# Designing a minibinder against serine acetyltransferase

The binder covers a largely helical surface of serine acetyltransferase, where tryptophans and leucines lie beside a cluster of arginines. All structures and binding outcomes here are predictions, with no measured affinities behind them.

Target sequence: MLEEVRVAREKDPALRGVSGLEVLFYPGIWAIWSYRLAHRLHRRRIPLLPRAISQVVRMLTGIEIHPGAVIGRRCFIDHGMGVVIGETAVVGDDVMLYHGTTLGSKGWWTDGDRLDKRHPTIGDRVVVGTGASILGPVVVGHDSVVGAHALVLQDIPAHSVVRAAKSDISAQIGKLTDEQIMEYCI

Starting binder, 64 residues with two helices: TKLIIIVEKIIKILKDLKRYIKKESEENDDDDDDDEEEDKEVIEILDVILKILKILLKILKKLE

This is the structural model for those sequences.
Amino acid sequence: MLEEVRVAREKDPALRGVSGLEVLFYPGIWAIWSYRLAHRLHRRRIPLLPRAISQVVRMLTGIEIHPGAVIGRRCFIDHGMGVVIGETAVVGDDVMLYHGTTLGSKGWWTDGDRLDKRHPTIGDRVVVGTGASILGPVVVGHDSVVGAHALVLQDIPAHSVVRAAKSDISAQIGKLTDEQIMEYCI
Amino acid sequence: TKLIIIVEKIIKILKDLKRYIKKESEENDDDDDDDEEEDKEVIEILDVILKILKILLKILKKLE
């Protein structure tokens, strides 16, 4: 059984006591398997097909992995909807990514040459919490935890915990107008 | 039905891709160990996917 299937069974308590076949419904496994194929074709310089594979898989799983990304062994993507992994991203071994995570660049206006490193490098055994964004050619050191909804724009040492800012909570004074509601939600 | 035809086409495409990867691996005798291991992994993944699709195809034909 491939390492990706084994890791999914180890990381997800919901798979305990169920048949191994249920793991095949996990979108993260299909995304990684499809990426492995697309990545190999990409390294062979086959035009269009690697990106087509990536985009079909995104439509089916909600997970977008550029074929140029380098992803290590035993990567587990949990839930997966809204995961984006950019072209120059490097992901180490035993990394866990939750849904909604982004390994992206800082923006097209700062991108240099197509070959420039502009996406993150994620060390071994890093956990990236739901909705976190890691942007630019930063390095997240091994064994770190990037907390839910954290924004990482700088290098992170090994064995770190990155936490998002806590919400600011205040009581309403009177009924909110529709305009105020739009300001908070848009 | 159209679903059976689609599945059969996917199986053929994946078989052709598997054959392509095997051919390229055999022709490049000076591939390094990392490239050879990557090709082996992709072929293994394709074999699992093909097995699943063949089972799916059998089920779909039974439902007709």
């Amino acid at each position: 059984m491939l390492e990706e299937v084994r890791v999914a069974r180890e990381k997800d308590p919901a798979l305990r006591g169920v048949s191994g076949l249920e793991v095949l419904f996990y979108p993260g496994i299909w995304a990684i398997w499809s990426y492995r194929l697309a990545h190999r074709l990409h390294r062979r310089r086959i035009p269009l097909l690697p990106r087509a594979i990536s985009q079909v898989v995104r439509m089916l799983t909600g997970i977008e992995i550029h074929p140029g990304a380098v992803i290590g062994r035993r990567c587990f993507i949990d839930h997966g909807m809204g995961v984006v992994i950019g072209e120059t991203a490097v992901v180490g071994d035993d990394v866990m990514l939750y849904h909604g995570t982004t390994l992206g660049s800082k923006g097209w206006w700062t991108d240099g040459d197509r070959l420039d490193k502009r996406h993150p490098t994620i060390g071994d055994r890093v956990v990236v919490g739901t909705g976190a964004s890691i942007l630019g050619p930063v390095v997240v050191g091994h064994d770190s935890v990037v907390g839910a909804h954290a924004l990482v724009l700088q290098d992170i040492p090994a064995h770190s915990v990155v936490r998002a800012a806590k919400s600011d909570i205040s009581a309403q004074i009177g009924k909110l107008t529709d305009e105020q509601i739009m300001e908070y939600c848009i | 039905t159209k679903l059976i035809i689609i599945v059969e086409k996917i199986i053929k495409i994946l078989k052709d891709l598997k054959r392509y990867i095997k051919k390229e691996s055999e022709e490049n005798d000076d591939d390094d160990d990392d490239d050879e291991e990557e090709d082996k992994e992709v072929i293994e993944i394709l074999d699992v996917i093909l097995k699943i699709l063949k089972i799916l195809l059998k089920i779909l034909k039974k439902l007709e």

Each mutant is made from the best design so far and compared with it. Mutated positions always belong to the binder, and the residues they contact belong to the target.

## 1. What do Leu17 to Gln, Glu24 to Asp and Leu46 to Phe do?

In helix 1, Leu17 grazes the target's Leu37 and Leu49, and Glu24 forms a salt bridge with Arg44. Leu46, in helix 2, brushes Leu37. The trio is predicted to weaken binding and is dropped. No reliable bound structure emerges, so the cause is unclear.

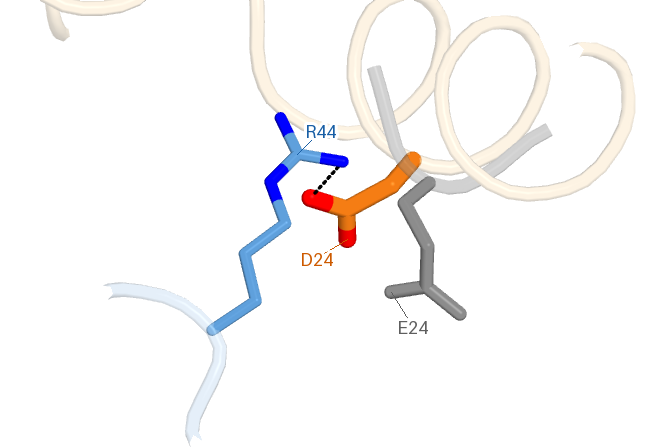
Glu24 to Asp beside Arg44, with the old side chain gray, the new one orange and target residues blue. Dashes in these pictures mark polar contacts in a single prediction; the text follows the consensus of the predictions, so the two can differ.

## 2. How does Ile49 to Lys fare?

Ile49, in helix 2, rests against the target's Trp30. Lysine is predicted to weaken binding, so isoleucine stays. The mutant's placement is uncertain, but burying a charge against this aromatic surface is probably costly.

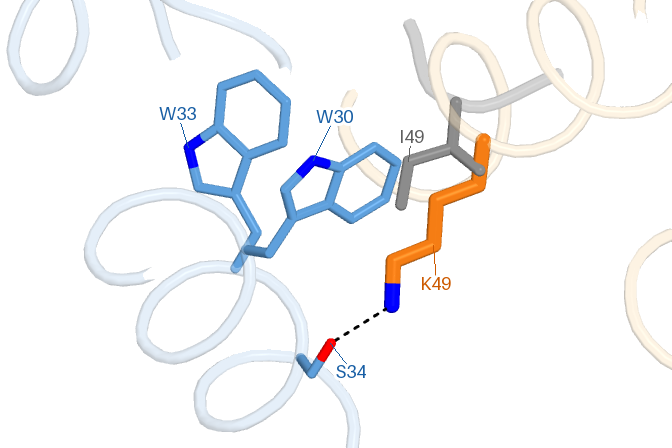
Ile49 to Lys with the target's Trp30, Trp33 and Ser34.

## 3. What follows from Ile21 to Phe?

Ile21, in helix 1, only just reaches the target's Leu37. The mutation is predicted to strengthen binding and is kept. The ring lies against Leu37, Arg40, Leu41 and Arg44, likely filling space that isoleucine leaves empty. The binder's Tyr20 also gains contact with Arg44, while its Glu38 loses a salt bridge to Arg43.

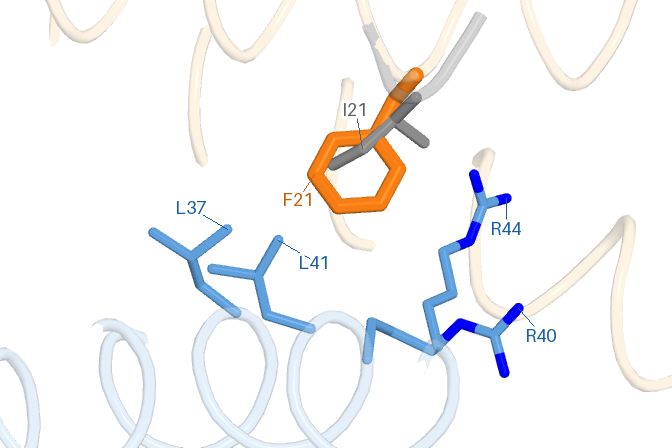
Ile21 to Phe with the target's Leu37, Arg40, Leu41 and Arg44.

## 4. What about Glu38 to Asn, Asp39 to Ile and Ile45 to Lys?

Along helix 2, Glu38 pairs with the target's Arg40, Asp39 pairs with Arg40 and Arg44, and Ile45 contacts Met1, Trp33 and Arg36. This combination is predicted to weaken binding greatly and is discarded. It yields no dependable model, though losing two acids and adding a positive charge plausibly suits this arginine-rich surface poorly.

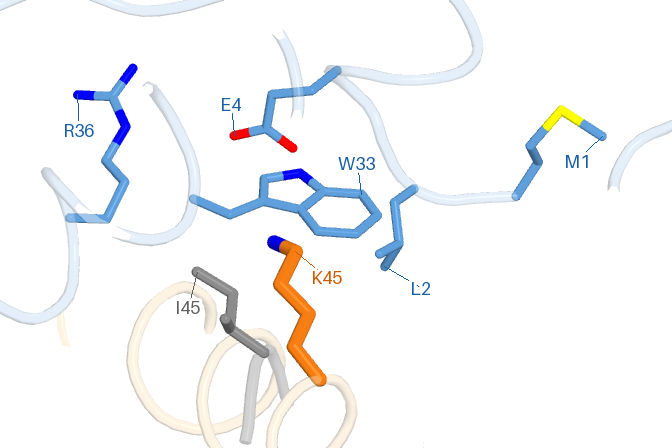
Ile45 to Lys with the target's Met1, Leu2, Glu4, Trp33 and Arg36.

## 5. Does Glu37 to Gln matter?

Glu37, in helix 2, has no lasting contact with the target. Predicted binding hardly changes, and the mutation is not kept. Glutamine makes no lasting contact either, suggesting this charge contributes little.

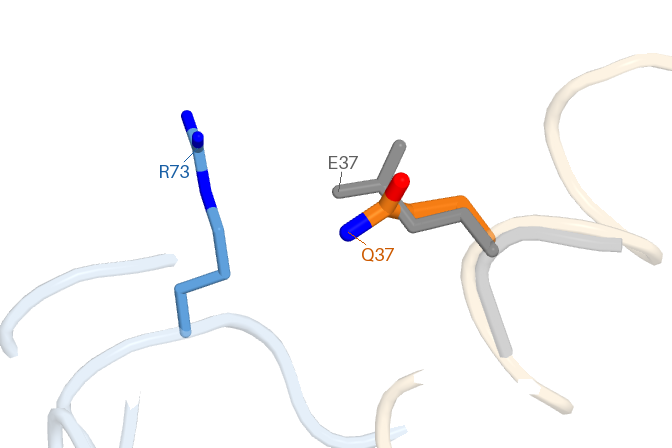
Glu37 to Gln with the target's Arg73.

## 6. What comes of Glu38 to Ile, Val42 to Ile and Ile45 to Val?

In helix 2, Glu38 pairs with the target's Arg40, Val42 sits against Leu37 and Arg40, and Ile45 meets Met1, Trp33 and Arg36. The mutant is rejected, as it is predicted to weaken binding sharply. Its position on the target is unresolved; the lost acid, altered packing or both could be responsible.

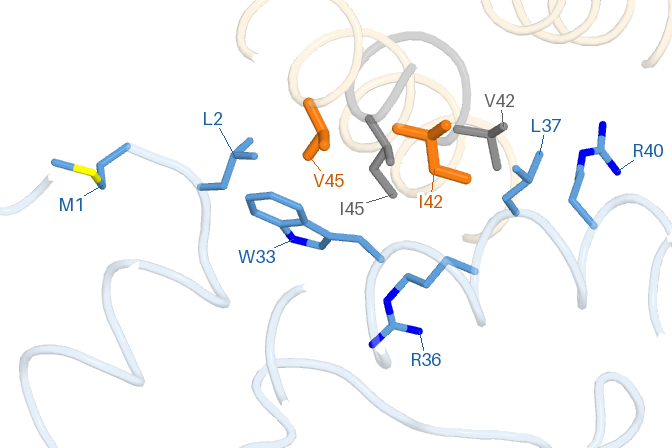
Val42 to Ile and Ile45 to Val with target residues including Trp33, Arg36, Leu37 and Arg40.

## 7. What does Glu24 to Asp do alone?

Glu24, in helix 1, now lies against the target's Arg44. Aspartate leaves predicted binding about the same and is not adopted. It keeps that contact and forms a salt bridge, so either acid seems to serve. Mutant 1's loss therefore more likely involves the leucine mutations.

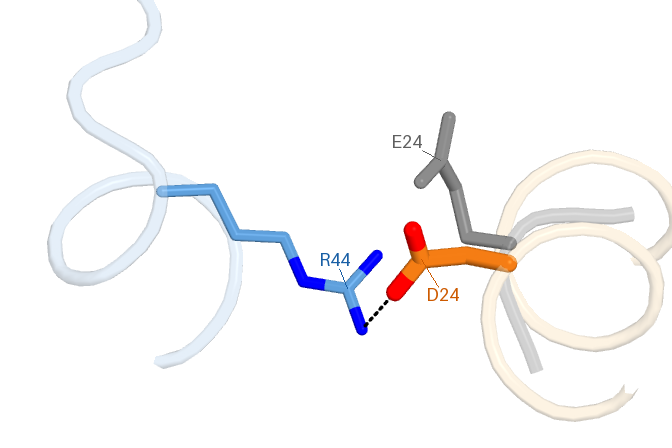
Glu24 to Asp with the target's Arg44.

## 8. How do Tyr20 to Gln, Glu37 to Gln and Val48 to Phe fare?

Tyr20, in helix 1, touches the target's Arg44 and Ile46. In helix 2, Glu37 is free and Val48 meets Met1 and Trp33. Together the mutations are predicted to weaken binding severely and are dropped. No trustworthy complex results, but since Glu37 to Gln is neutral alone, the lost tyrosine or bulky phenylalanine is the likelier cause.

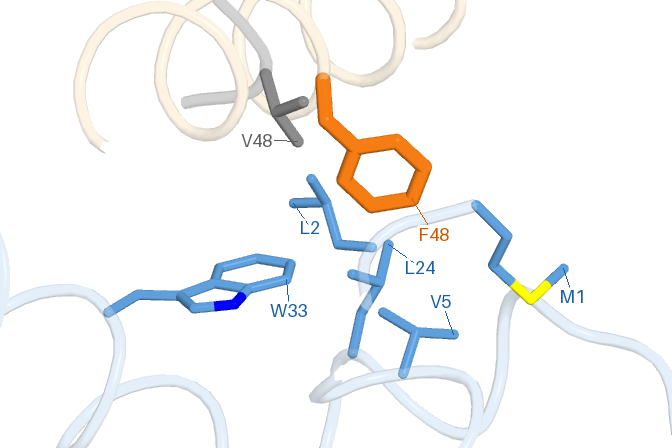
Val48 to Phe with the target's Met1, Leu2, Val5, Leu24 and Trp33.

## 9. What follows from Ile49 to Tyr?

Ile49 contacts the target's Trp30 from helix 2. Tyrosine is predicted to strengthen binding greatly and joins the best design so far. It touches both Trp30 and Trp33 and hydrogen-bonds to Ser34, including its backbone. A broad, uncharged ring with a polar tip probably suits this site as lysine does not. The binder's Leu46 also settles against Leu37.

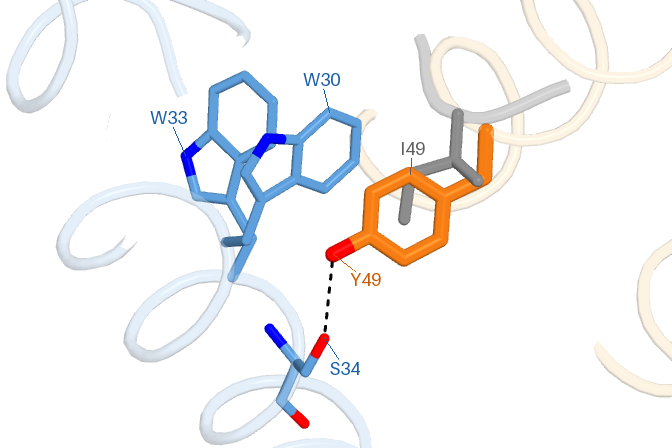
Ile49 to Tyr with the target's Trp30, Trp33 and Ser34.

## 10. What do Glu41 to Tyr, Ile45 to Ala and Tyr49 to Ala do?

In helix 2, Glu41 sits near the target's similarly charged Glu4, Ile45 contacts Trp33 and Arg36, and Tyr49 engages Trp30, Trp33 and Ser34. Predicted binding weakens steeply, and the mutant is set aside. It has no reliable bound structure, but the alanines presumably remove much of the packing against the tryptophans.

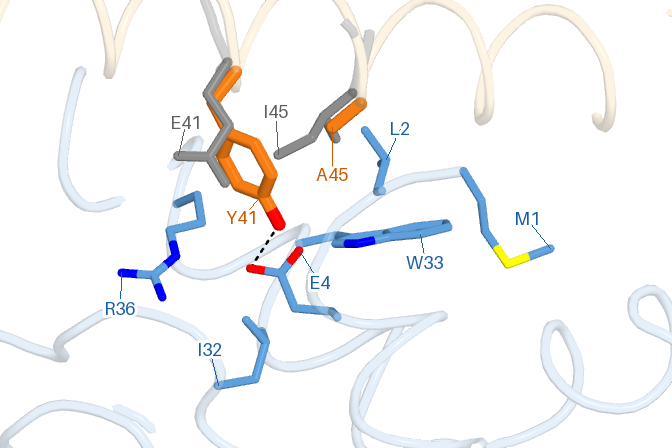
Glu41 to Tyr and Ile45 to Ala with target residues including Glu4, Trp33 and Arg36.

## 11. What about Glu24 to Arg, Ile45 to Asp and Val48 to Leu?

Glu24, in helix 1, touches the target's Arg44; in helix 2, Ile45 and Val48 both touch Trp33. These mutations are predicted to weaken binding greatly and are discarded. The binding geometry is uncertain, but arginine may repel Arg44, and aspartate is an unlikely partner for tryptophan.

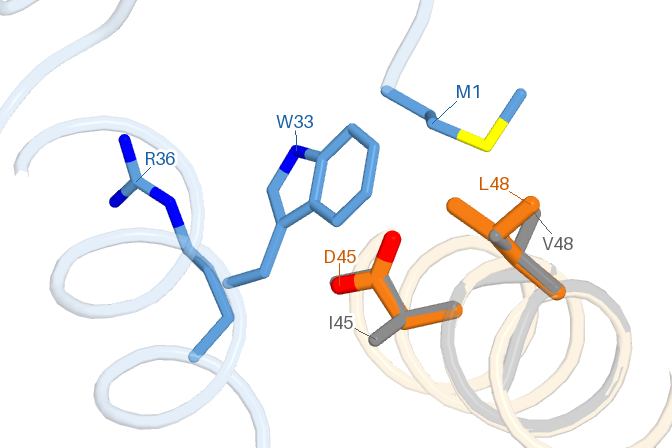
Ile45 to Asp and Val48 to Leu, overlaid on the earlier design's pose, with the target's Met1, Trp33 and Arg36.

## 12. What comes of Lys18 to His, Asp39 to Asn and Tyr49 to Phe?

Lys18, in helix 1, is clear of the target. In helix 2, Asp39 pairs with Arg40 and Arg44, and Tyr49 hydrogen-bonds to Ser34. The set is predicted to weaken binding and is not kept. Asn39 trades salt bridges for hydrogen bonds, while Phe49 still contacts the tryptophans but cannot hydrogen-bond to Ser34. Either loss could matter.

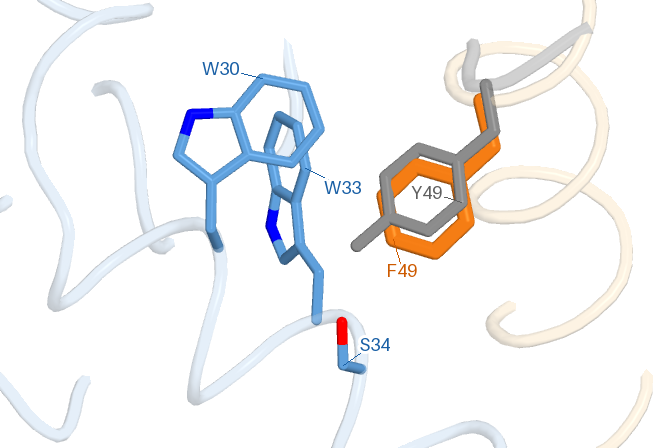
Tyr49 to Phe with the target's Trp30, Trp33 and Ser34.

## 13. How do Phe21 to Asn, Glu38 to Ala and Glu44 to Val fare?

Phe21, in helix 1, covers the target's Leu37, Arg40 and Leu41. In helix 2, Glu38 pairs with Arg40 and Glu44 has no steady partner. Predicted to weaken binding, this mutant is dropped. Asn21 hydrogen-bonds to Arg44 and Val44 reaches Met1, but these gains apparently cannot offset losing the ring and the salt bridge.

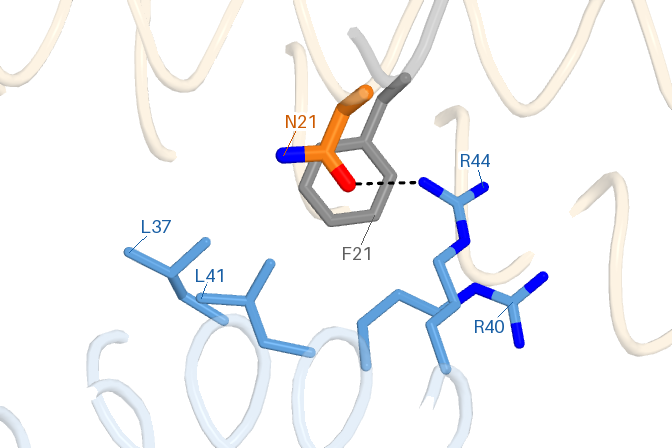
Phe21 to Asn with the target's Leu37, Arg40, Leu41 and Arg44.

## 14. What do Glu38 to Asp, Glu41 to Ile and Val42 to Ala do?

Along helix 2, Glu38 pairs with the target's Arg40, Glu41 lies near Glu4, and Val42 contacts Leu37 and Arg40. The combination is predicted to weaken binding and is rejected. Asp38 pairs with both Arg40 and Arg43, and Ile41 brushes Arg36. However, Ala42 scarcely reaches Leu37 and the binder's Phe21 loses it, so poorer packing may outweigh the added salt bridge.

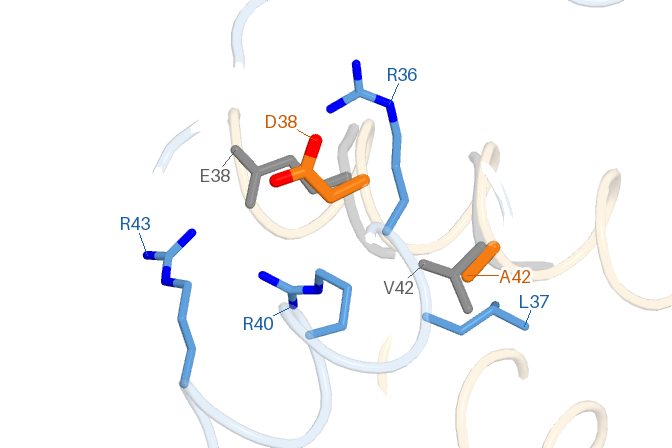
Glu38 to Asp and Val42 to Ala with the target's Arg36, Leu37, Arg40 and Arg43.

## 15. Does Glu41 to Asp matter?

Glu41, in helix 2, lies near the target's negatively charged Glu4. Predicted binding is essentially unchanged, so glutamate stays. Aspartate avoids Glu4 and grazes Leu2, but the binder's Tyr20 loses a hydrogen bond to Arg44, perhaps cancelling any benefit.

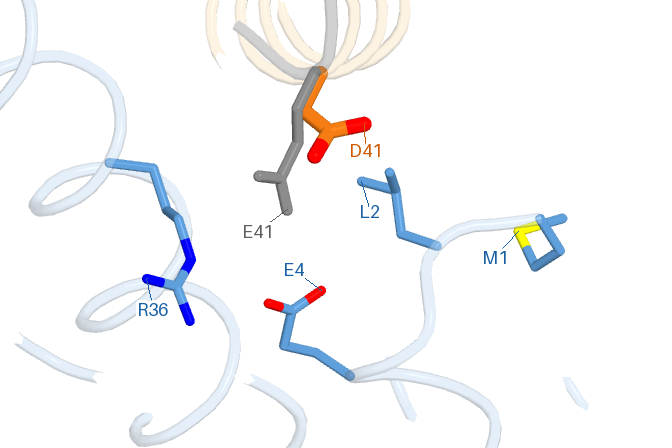
Glu41 to Asp with the target's Met1, Leu2, Glu4 and Arg36.

## 16. What follows from Ile10 to Thr?

Ile10, in helix 1, makes no steady target contact. Threonine is predicted to leave binding much as it is and is not retained. It too stays off the interface, which likely explains the result.

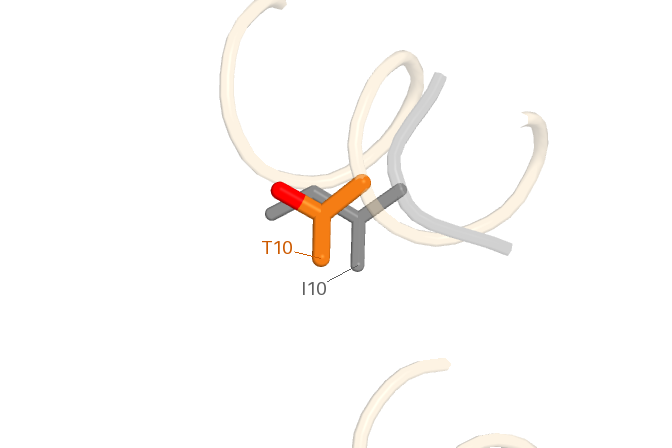
Ile10 to Thr, with no target residue near enough to draw.

## 17. What about Asp31 to Leu, Asp35 to Glu and Lys62 to Ala?

Asp31, in the connecting loop, and Lys62, in helix 2, lack steady target contacts. Asp35, also in helix 2, pairs with Arg40 and Arg43. The three are predicted to strengthen binding and are carried forward. Leu31 brushes Arg44, Glu35 rests against Arg40 without the salt bridges, and Ala62 remains free. These contacts do not readily explain the gain.

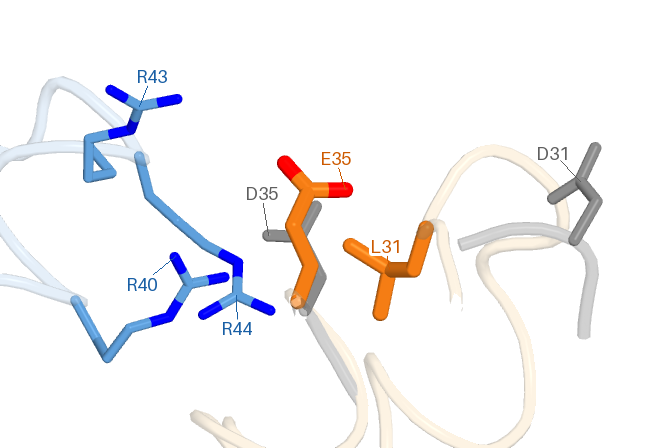
Asp35 to Glu and Asp31 to Leu with the target's Arg40, Arg43 and Arg44.

## 18. How do Thr1 to Ser, Asp16 to Ala and Glu41 to Asp fare?

Thr1, at the N-terminus, and Asp16, in helix 1, are off the interface, while Glu41 in helix 2 neighbors the target's Glu4. This set is predicted to strengthen binding and is kept. Only Asp41 reaches the target, grazing Met1, and that mutation alone was neutral earlier. Alanine may stabilize helix 1, but the contacts leave the cause open.

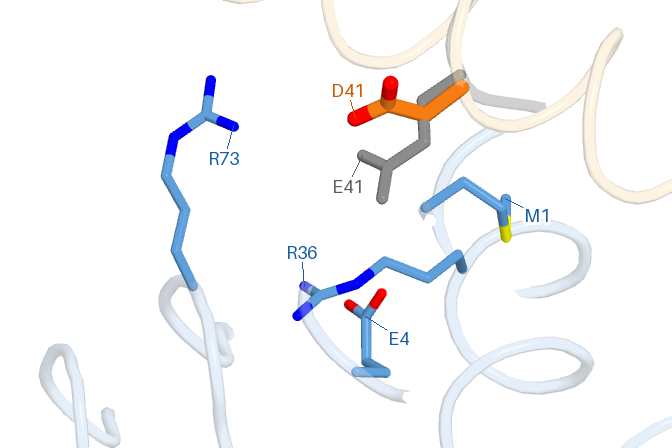
Glu41 to Asp with the target's Met1, Glu4, Arg36 and Arg73.

## What this target wants from a binder

The best design overall is mutant 18, which also carries the mutations from mutants 3, 9 and 17. It is predicted to bind far more strongly than the start, with a confidently modelled interface.

Final binder: SKLIIIVEKIIKILKALKRYFKKESEENDDLDDDEEEEDKDVIEILDVYLKILKILLKILKALE

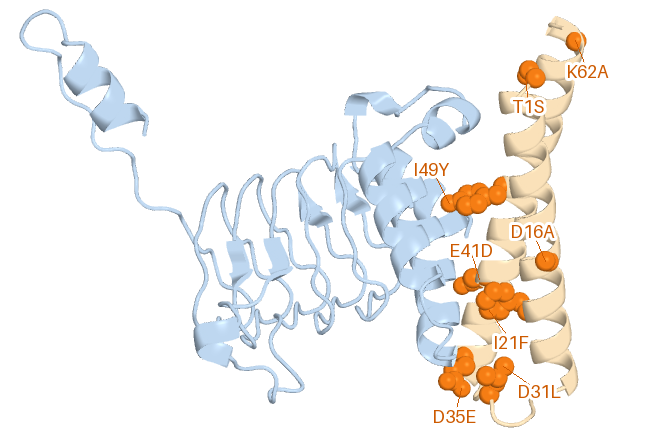
The final complex, with the target pale blue, the binder pale orange and side chains that differ from the start as orange spheres.

The predictions most clearly favor two aromatic residues, each tested alone: the binder's Tyr49 against the target's Trp30, Trp33 and Ser34, and its Phe21 against Leu37, Arg40, Leu41 and Arg44.

Around them, the models favor hydrophobic binder residues: Leu17, Val42 and Leu46 on the target's Leu37, Ile45 and Val48 on Trp33, and Ile52 on Trp30. The binder's Tyr20 adds packing and a hydrogen bond at Arg44, and acids at binder positions 24, 38 and 39 pair with the target's Arg40 and Arg44.

The predictions argue against lysine at binder position 49. They also disfavor shrinking the side chains at 21, 42, 45 or 49, placing a charge at 45, and removing the acids at 38 and 39, though these warnings rest on mutants with several changes at once.